# Variants of a minibinder against molybdenum cofactor biosynthesis bifunctional protein

The target was molybdenum cofactor biosynthesis bifunctional protein.

Target sequence: MSQEQQAAVITVSDRSAAGHREDLSGPLAVQLLTDRGWRCRTAVVPDEVADIRAAVRAEVARGARLVVTSGGTGVSPRDVTPEAMDGLFDKELPGVADALRRRGESATAHALLSRGRAGTAGGAFVVNLPGSPGGVRDGIPLVAMLAEHVLDQLGGEDHA

Starting binder sequence: QRIRIRAATPEERREFKRDPKAFAARYRDKPGELVIIGLPKDKDGNYRLVFVNAGKAYFATVDKKGRQHIEEVPPEEAARR

Folding the sequences together gives this model.
Amino acid sequence: MSQEQQAAVITVSDRSAAGHREDLSGPLAVQLLTDRGWRCRTAVVPDEVADIRAAVRAEVARGARLVVTSGGTGVSPRDVTPEAMDGLFDKELPGVADALRRRGESATAHALLSRGRAGTAGGAFVVNLPGSPGGVRDGIPLVAMLAEHVLDQLGGEDHA
Amino acid sequence: QRIRIRAATPEERREFKRDPKAFAARYRDKPGELVIIGLPKDKDGNYRLVFVNAGKAYFATVDKKGRQHIEEVPPEEAARR
């Protein structure tokens, strides 16, 4: 399989990191990305800035071109995924994050509470998604579509 | 224990259909692996998944409102879905 189609799905959840199996966000993200031609690796980390940052960096180092985090984007005291992105992005893509929040507005009242970020890092497109199956369902189609454009620009050889 | 999620290959999907109990048993001693067989959406657009983890099979759905349901099912039942 080409390295250009490698994705990583990182589940950010204290409960999942402790071995509790609780939701479909990770499995659904993997299915949706696989259906769109991505080879996926997965990781589970607790809601800790250092663990999230290290996991994202590790997947980029392994050749992931798309890294999706799921979880840790709300306003609870343990939600720190956006903060884990501090200093990580080469270029932030705030329009992507805004589009993702708006996609969920009619489906849930809480979509606007997401603090998820998106950007490029080390040749990869990195996107934070909510930790819910609905957030993954709504977000992955957009993320996958945008990934083609982002990666074309990162390649520098295309007219994009 | 951390869980690694991956999609089944086309060959693995065929293996699961032919002998779902044996396929699930392959993962009894690999509790850190979760293998997605996957399913097409249903007629109403709800997402459906079958997956294998720790020797067991599961059927799962995500409905239009984003609500999930996960049910352990016998591997033979999972393969019929």

All structures and binding effects described here were predicted by computation, and none was measured experimentally.

## 1. Y47→Q + T61→M

The binder carrying Y47→Q + T61→M was predicted to bind much worse than the starting design. Binder Y47, on strand 3, had rested against the target's helical residues L28, L32 and R137, while binder T61, on strand 4, only grazed target L24. The variant could not be placed reliably on the target. Exchanging an aromatic ring for a polar amide may have removed useful hydrophobic packing, although the two mutations were not separated.

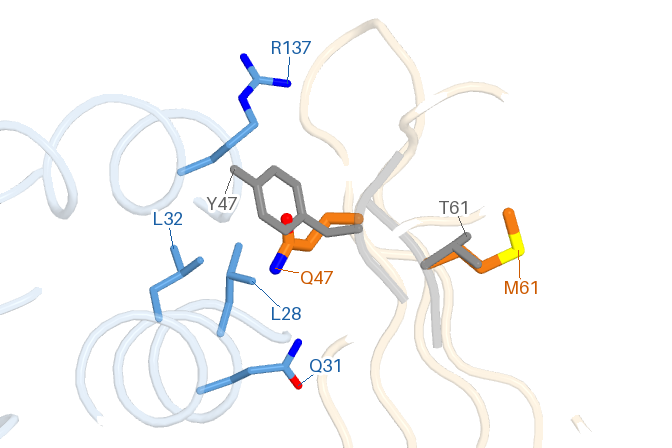
Y47→Q + T61→M laid onto the earlier pose, with old side chains in gray, new ones in orange, and target L28, Q31, L32 and R137 in blue. Here and below, any dashes link polar atoms that lie close in one sampled model; the text follows the consensus of the predictions, so the two can differ.

## 2. K64→E

Predicted affinity was far lower with K64→E. In the starting design, this binder loop residue had hydrogen-bonded to target R137 through its backbone, whereas the variant had no dependable binding position. Glutamate reverses the charge but offers the same backbone groups, so the original contact did not explain the loss.

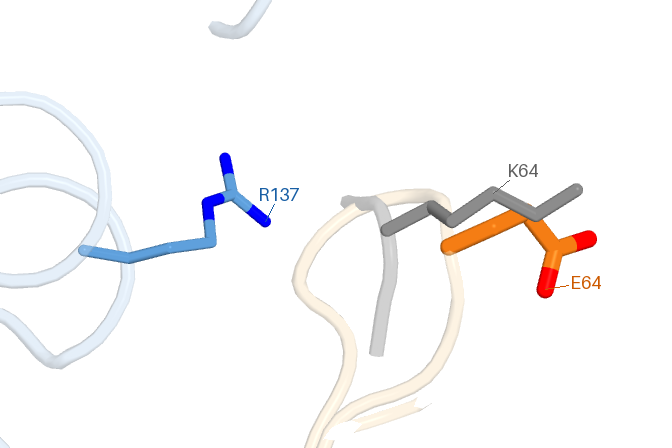
K64→E overlaid on the earlier pose beside target R137.

## 3. Q68→K

Q68→K was predicted to diminish binding sharply. From strand 5, binder Q68 had hydrogen-bonded to the backbone of target E22 and L24 and lain against target D23, L24 and P133. No convincing arrangement of the complex emerged with lysine. A glutamine amide can both donate and accept hydrogen bonds, and the longer, charged lysine, which only donates, probably suited this stretch of target backbone poorly.

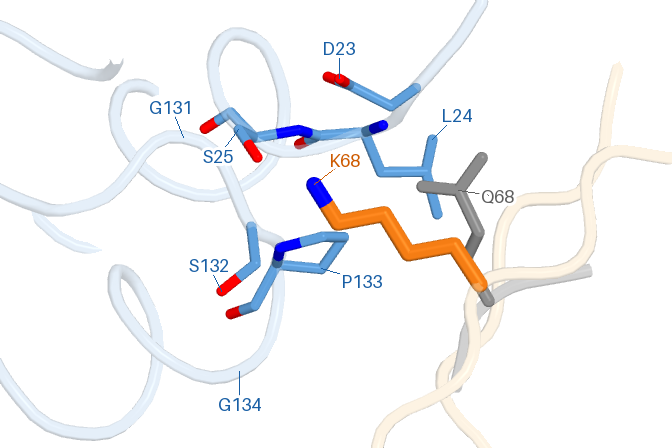
Q68→K superimposed on the earlier pose, among target residues including D23, L24 and P133.

## 4. R48→H

With R48→H, the binder was predicted to bind much worse. Binder R48, on strand 3, had formed a backbone hydrogen bond to target Q31, and the variant's placement was too uncertain to assign new contacts. Histidine could in principle make the same bond, which left the cause unclear.

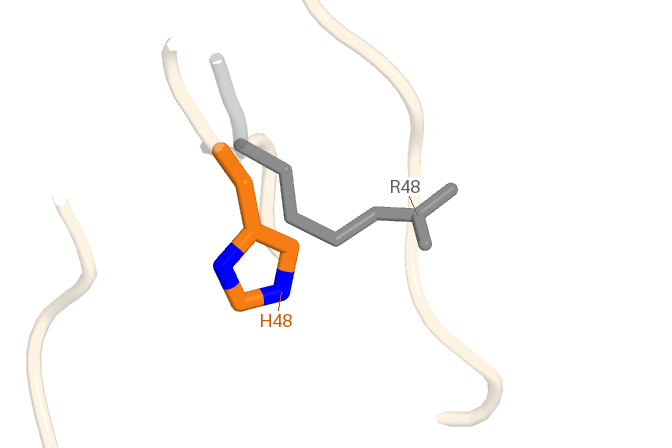
R48→H laid onto the earlier pose, with no target residue near enough to be drawn.

## 5. A60→R + Q68→I

A60→R + Q68→I gave a far lower predicted affinity, and the starting design remained the current lead. Binder A60, on strand 4, had set its methyl group against target L24, whose backbone was hydrogen-bonded by binder Q68. The variant yielded no trustworthy complex. Isoleucine cannot make side-chain hydrogen bonds, and arginine would bring bulk and charge to a hydrophobic contact, so either mutation could have been responsible.

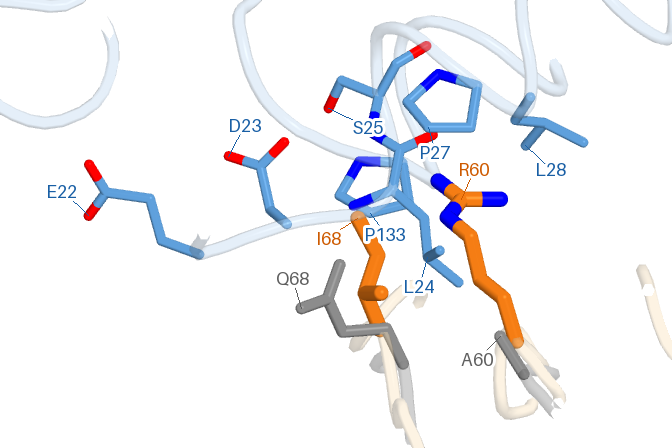
A60→R + Q68→I overlaid on the earlier pose near target E22, D23, L24, P27 and P133.

## 6. R6→T + I36→V

R6→T + I36→V was predicted to boost binding greatly, and this variant became the current lead. On binder strand 2, I36 had contacted target P27 and V30; the shorter valine met target P27 and Q31 instead. Binder L34 also gained contact with target P27. Binder position 6, on strand 1, only brushed target V30 with either side chain. Removing a methylene group at position 36 may have let the sheet settle better against the target helix, but a contribution from R6→T could not be excluded.

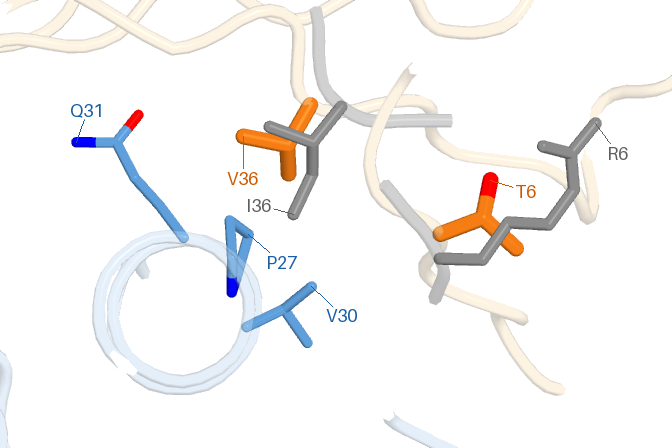
R6→T + I36→V with target P27, V30 and Q31.

## 7. G38→S + Y47→M

Against the current lead, G38→S + Y47→M was predicted to bind worse. Binder M47 still reached target L28, L32 and R137, and S38, on binder strand 2, pressed against target Q31 where glycine had made only slight contact. However, Q31 lost its packing with binder V36 and its hydrogen bonds to the backbone of binder L39 and R48. A new hydrogen bond from binder N53 to target R21 evidently did not compensate. Serine may have displaced Q31, or flexible methionine may have been a poor substitute for the ring.

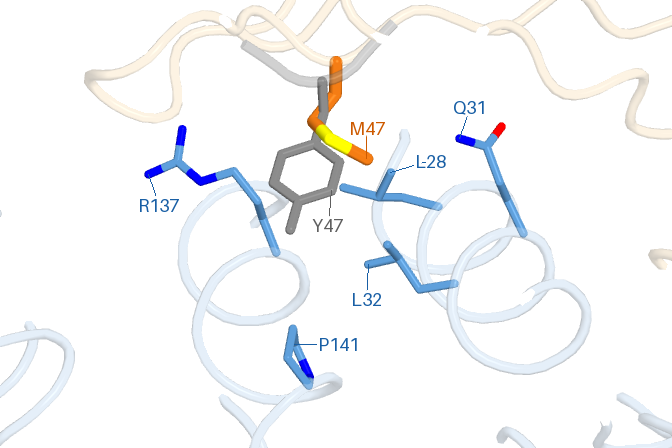
Y47→M with target L28, Q31, L32, R137 and P141.

## 8. R2→H + Y47→L

Predicted affinity was lower for R2→H + Y47→L. Histidine preserved the hydrogen bond from binder loop position 2 to the backbone of target V44. Binder L47 kept contact with target L28 and R137 but lost L32, while target Q31 hydrogen-bonded to the backbone of binder G38 in place of L39 and R48. Leucine's smaller surface was a plausible cause, though it was not tested alone.

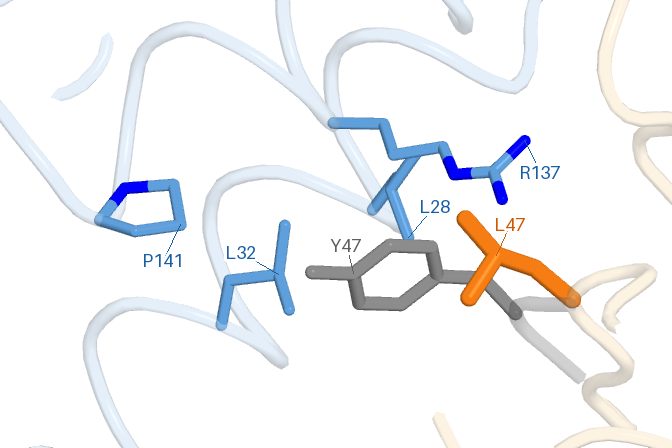
Y47→L with target L28, L32, R137 and P141.

## 9. F51→L

The single mutation F51→L raised predicted affinity and joined R6→T + I36→V in the current lead. On binder strand 3, phenylalanine had leaned on target L24, whereas leucine lay against target P27. Binder L34 lost its own contact with P27, and target Q31 exchanged its hydrogen bonds to the backbone of binder L39 and R48 for bonding to G38. The smaller hydrophobic side chain may have fitted the start of the target helix more comfortably. The same exchange at Q31 had accompanied the opposite outcome in variant 8, so it was no guide by itself.

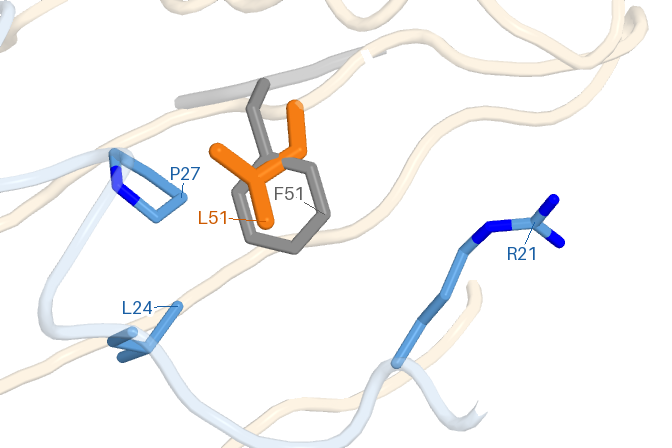
F51→L with target R21, L24 and P27.

## 10. R2→P + Y47→E

R2→P + Y47→E was predicted to diminish binding severely. In the current lead, binder R2 had no persistent target contact, while Y47 covered target L28, L32 and R137. The variant could not be positioned with any certainty. Suspicion fell mainly on glutamate, because burying a carboxylate beside leucines is costly even with an arginine nearby.

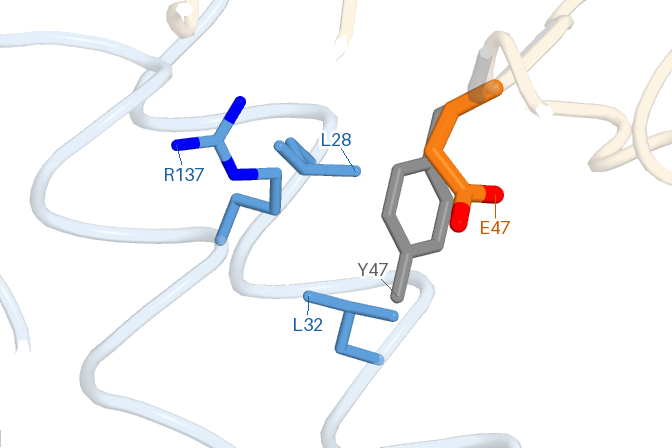
Y47→E superimposed on the earlier pose beside target L28, L32 and R137.

## 11. Q1→V + K64→Y

Q1→V + K64→Y left predicted affinity essentially unchanged and was not carried forward. At the binder's N-terminus, glutamine had made no lasting contact, and valine only skimmed target A17. Binder Y64 retained the backbone hydrogen bond to target R137. Lysine therefore appeared dispensable here, and the result with K64→E may have reflected something particular to glutamate.

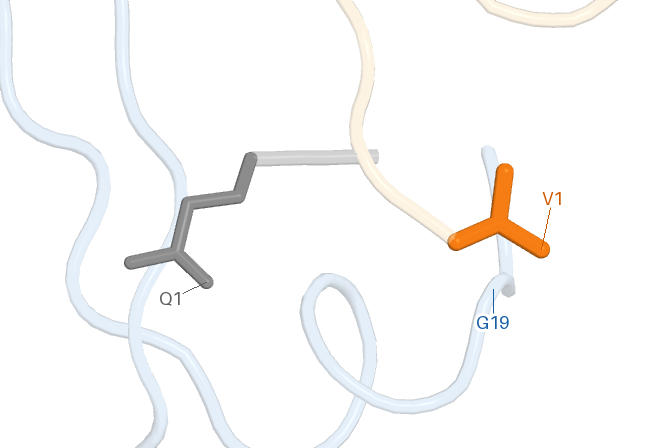
Q1→V near target G19, with the old binder laid onto the new pose.

## 12. R2→P + A60→G

The variant with R2→P + A60→G was predicted to bind better and became the current lead. Binder position 2 had no stable target contact before or after. Without its methyl group, binder position 60 kept only a marginal contact with target L24, but binder L51 now reached that leucine. Binder A7 gained contact with target Q31, and binder I70 with target D23, while binder Y47 and L49 parted from target L32 and Q31, respectively.

Glycine may have made room for the sheet to resettle around target L24, although neither mutation was isolated. The tolerance of proline here also pointed to Y47→E as the likelier problem in variant 10.

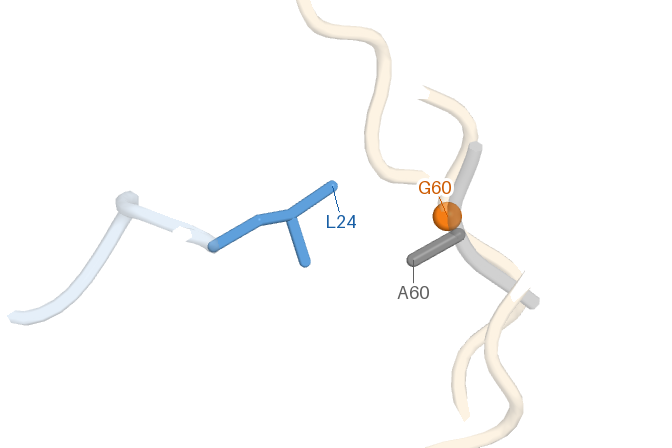
A60→G beside target L24.

## 13. G38→H

G38→H was predicted to diminish binding. The backbone hydrogen bond between binder G38 and target Q31 gave way to packing by histidine. Binder Y47 and L49 regained target L32 and Q31, respectively, but binder A7 lost target Q31 and binder Q68 lost target D23. Together with the serine variant, this suggested that a side chain at position 38 hindered the approach of Q31 to the binder's backbone.

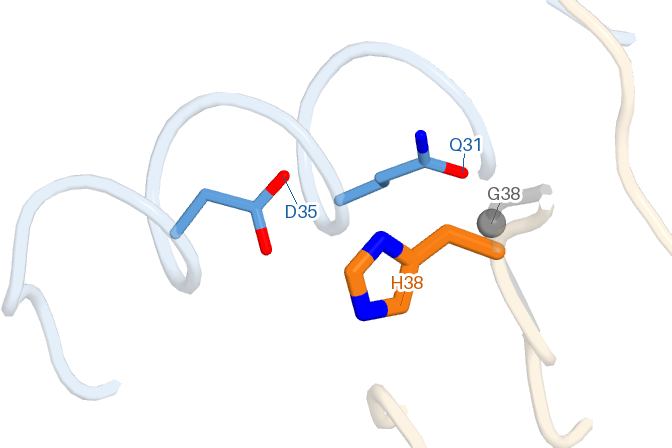
G38→H with target Q31 and D35.

## 14. G38→E + Y47→F

For G38→E + Y47→F, predicted affinity was lower than for the current lead. Binder G38 had hydrogen-bonded to target Q31, and binder Y47 had contacted target L28 and R137. The variant was modelled in a different position, with both new side chains against target R57 and the glutamate forming a salt bridge to it. Glutamate may have disfavored the original site, as other side chains at position 38 seemed to. Given the move and the paired mutations, the value of the tyrosine hydroxyl remained unresolved.

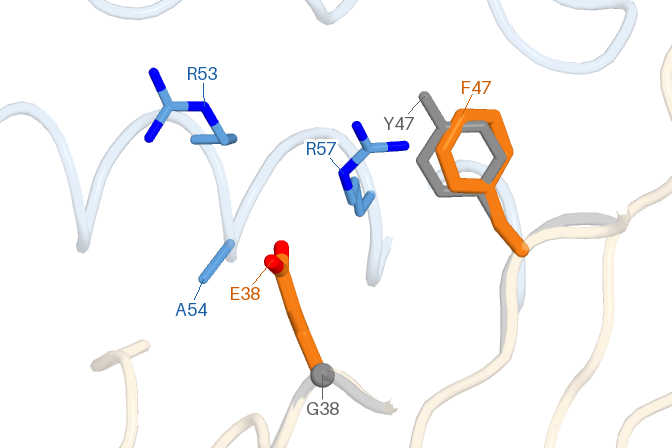
G38→E + Y47→F near target R53, A54 and R57, with the old binder laid onto the new pose.

## 15. V36→I + Y47→L

The binder with V36→I + Y47→L was predicted to bind worse. Isoleucine kept valine's contacts with target P27 and Q31 and added V30, while leucine, like tyrosine, met target L28 and R137. Elsewhere, binder I5 lost target G26 and binder L51 lost target L24. Extra bulk at position 36 may have lifted the sheet from the helix, consistent with variant 6, but Y47→L had also accompanied lower predicted affinity in variant 8.

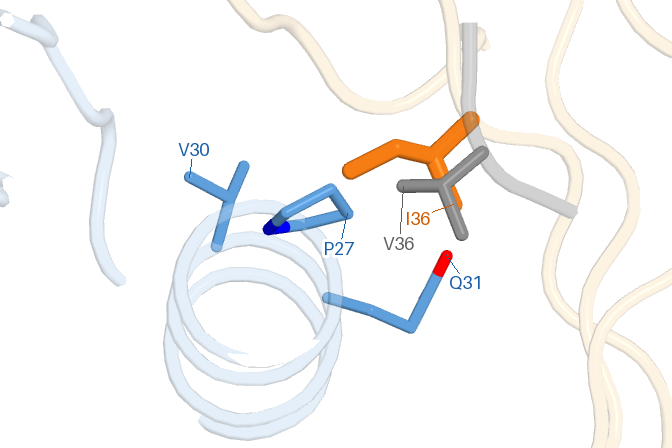
V36→I with target P27, V30 and Q31.

## The best design and what the predictions favored

Variant 12 was the best overall. It carried R2→P + R6→T + I36→V + F51→L + A60→G and was predicted to bind much better than the starting design.

Final binder sequence: QPIRITAATPEERREFKRDPKAFAARYRDKPGELVVIGLPKDKDGNYRLVLVNAGKAYFGTVDKKGRQHIEEVPPEEAARR

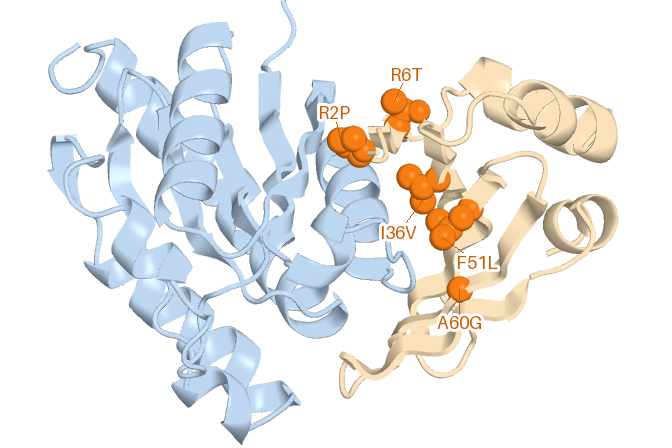
The whole final complex, with the target in pale blue, the binder in pale orange and side chains that differ from the start as orange spheres.

The predictions favored a binder sheet presenting compact hydrophobic side chains to the target helix around L24, P27 and Q31. Leucine was preferred to phenylalanine at binder position 51. Valine at 36 and glycine at 60 were also favored, though each arrived with a second mutation. Binder I5, A7, L49, V62 and I70 supplied further nonpolar packing, and binder I3 and I5 made backbone hydrogen bonds to target T42, but none of these was varied.

Around that surface, the predictions favored keeping binder G38 for backbone access to target Q31, binder Y47 for a broad ring against target L28 and R137, and binder Q68 for an amide bonded to the backbone of target E22 and L24. The evidence for Y47 was consistent but came entirely from paired mutations. Binder D63 and K64 held target R137 through their backbones, and tyrosine was tolerated at 64. The predictions argued against adding a side chain at binder position 38, replacing Y47 or Q68, and probably adding bulk at 36 or 60. They also strongly disfavored K64→E and R48→H, for reasons the contacts did not reveal.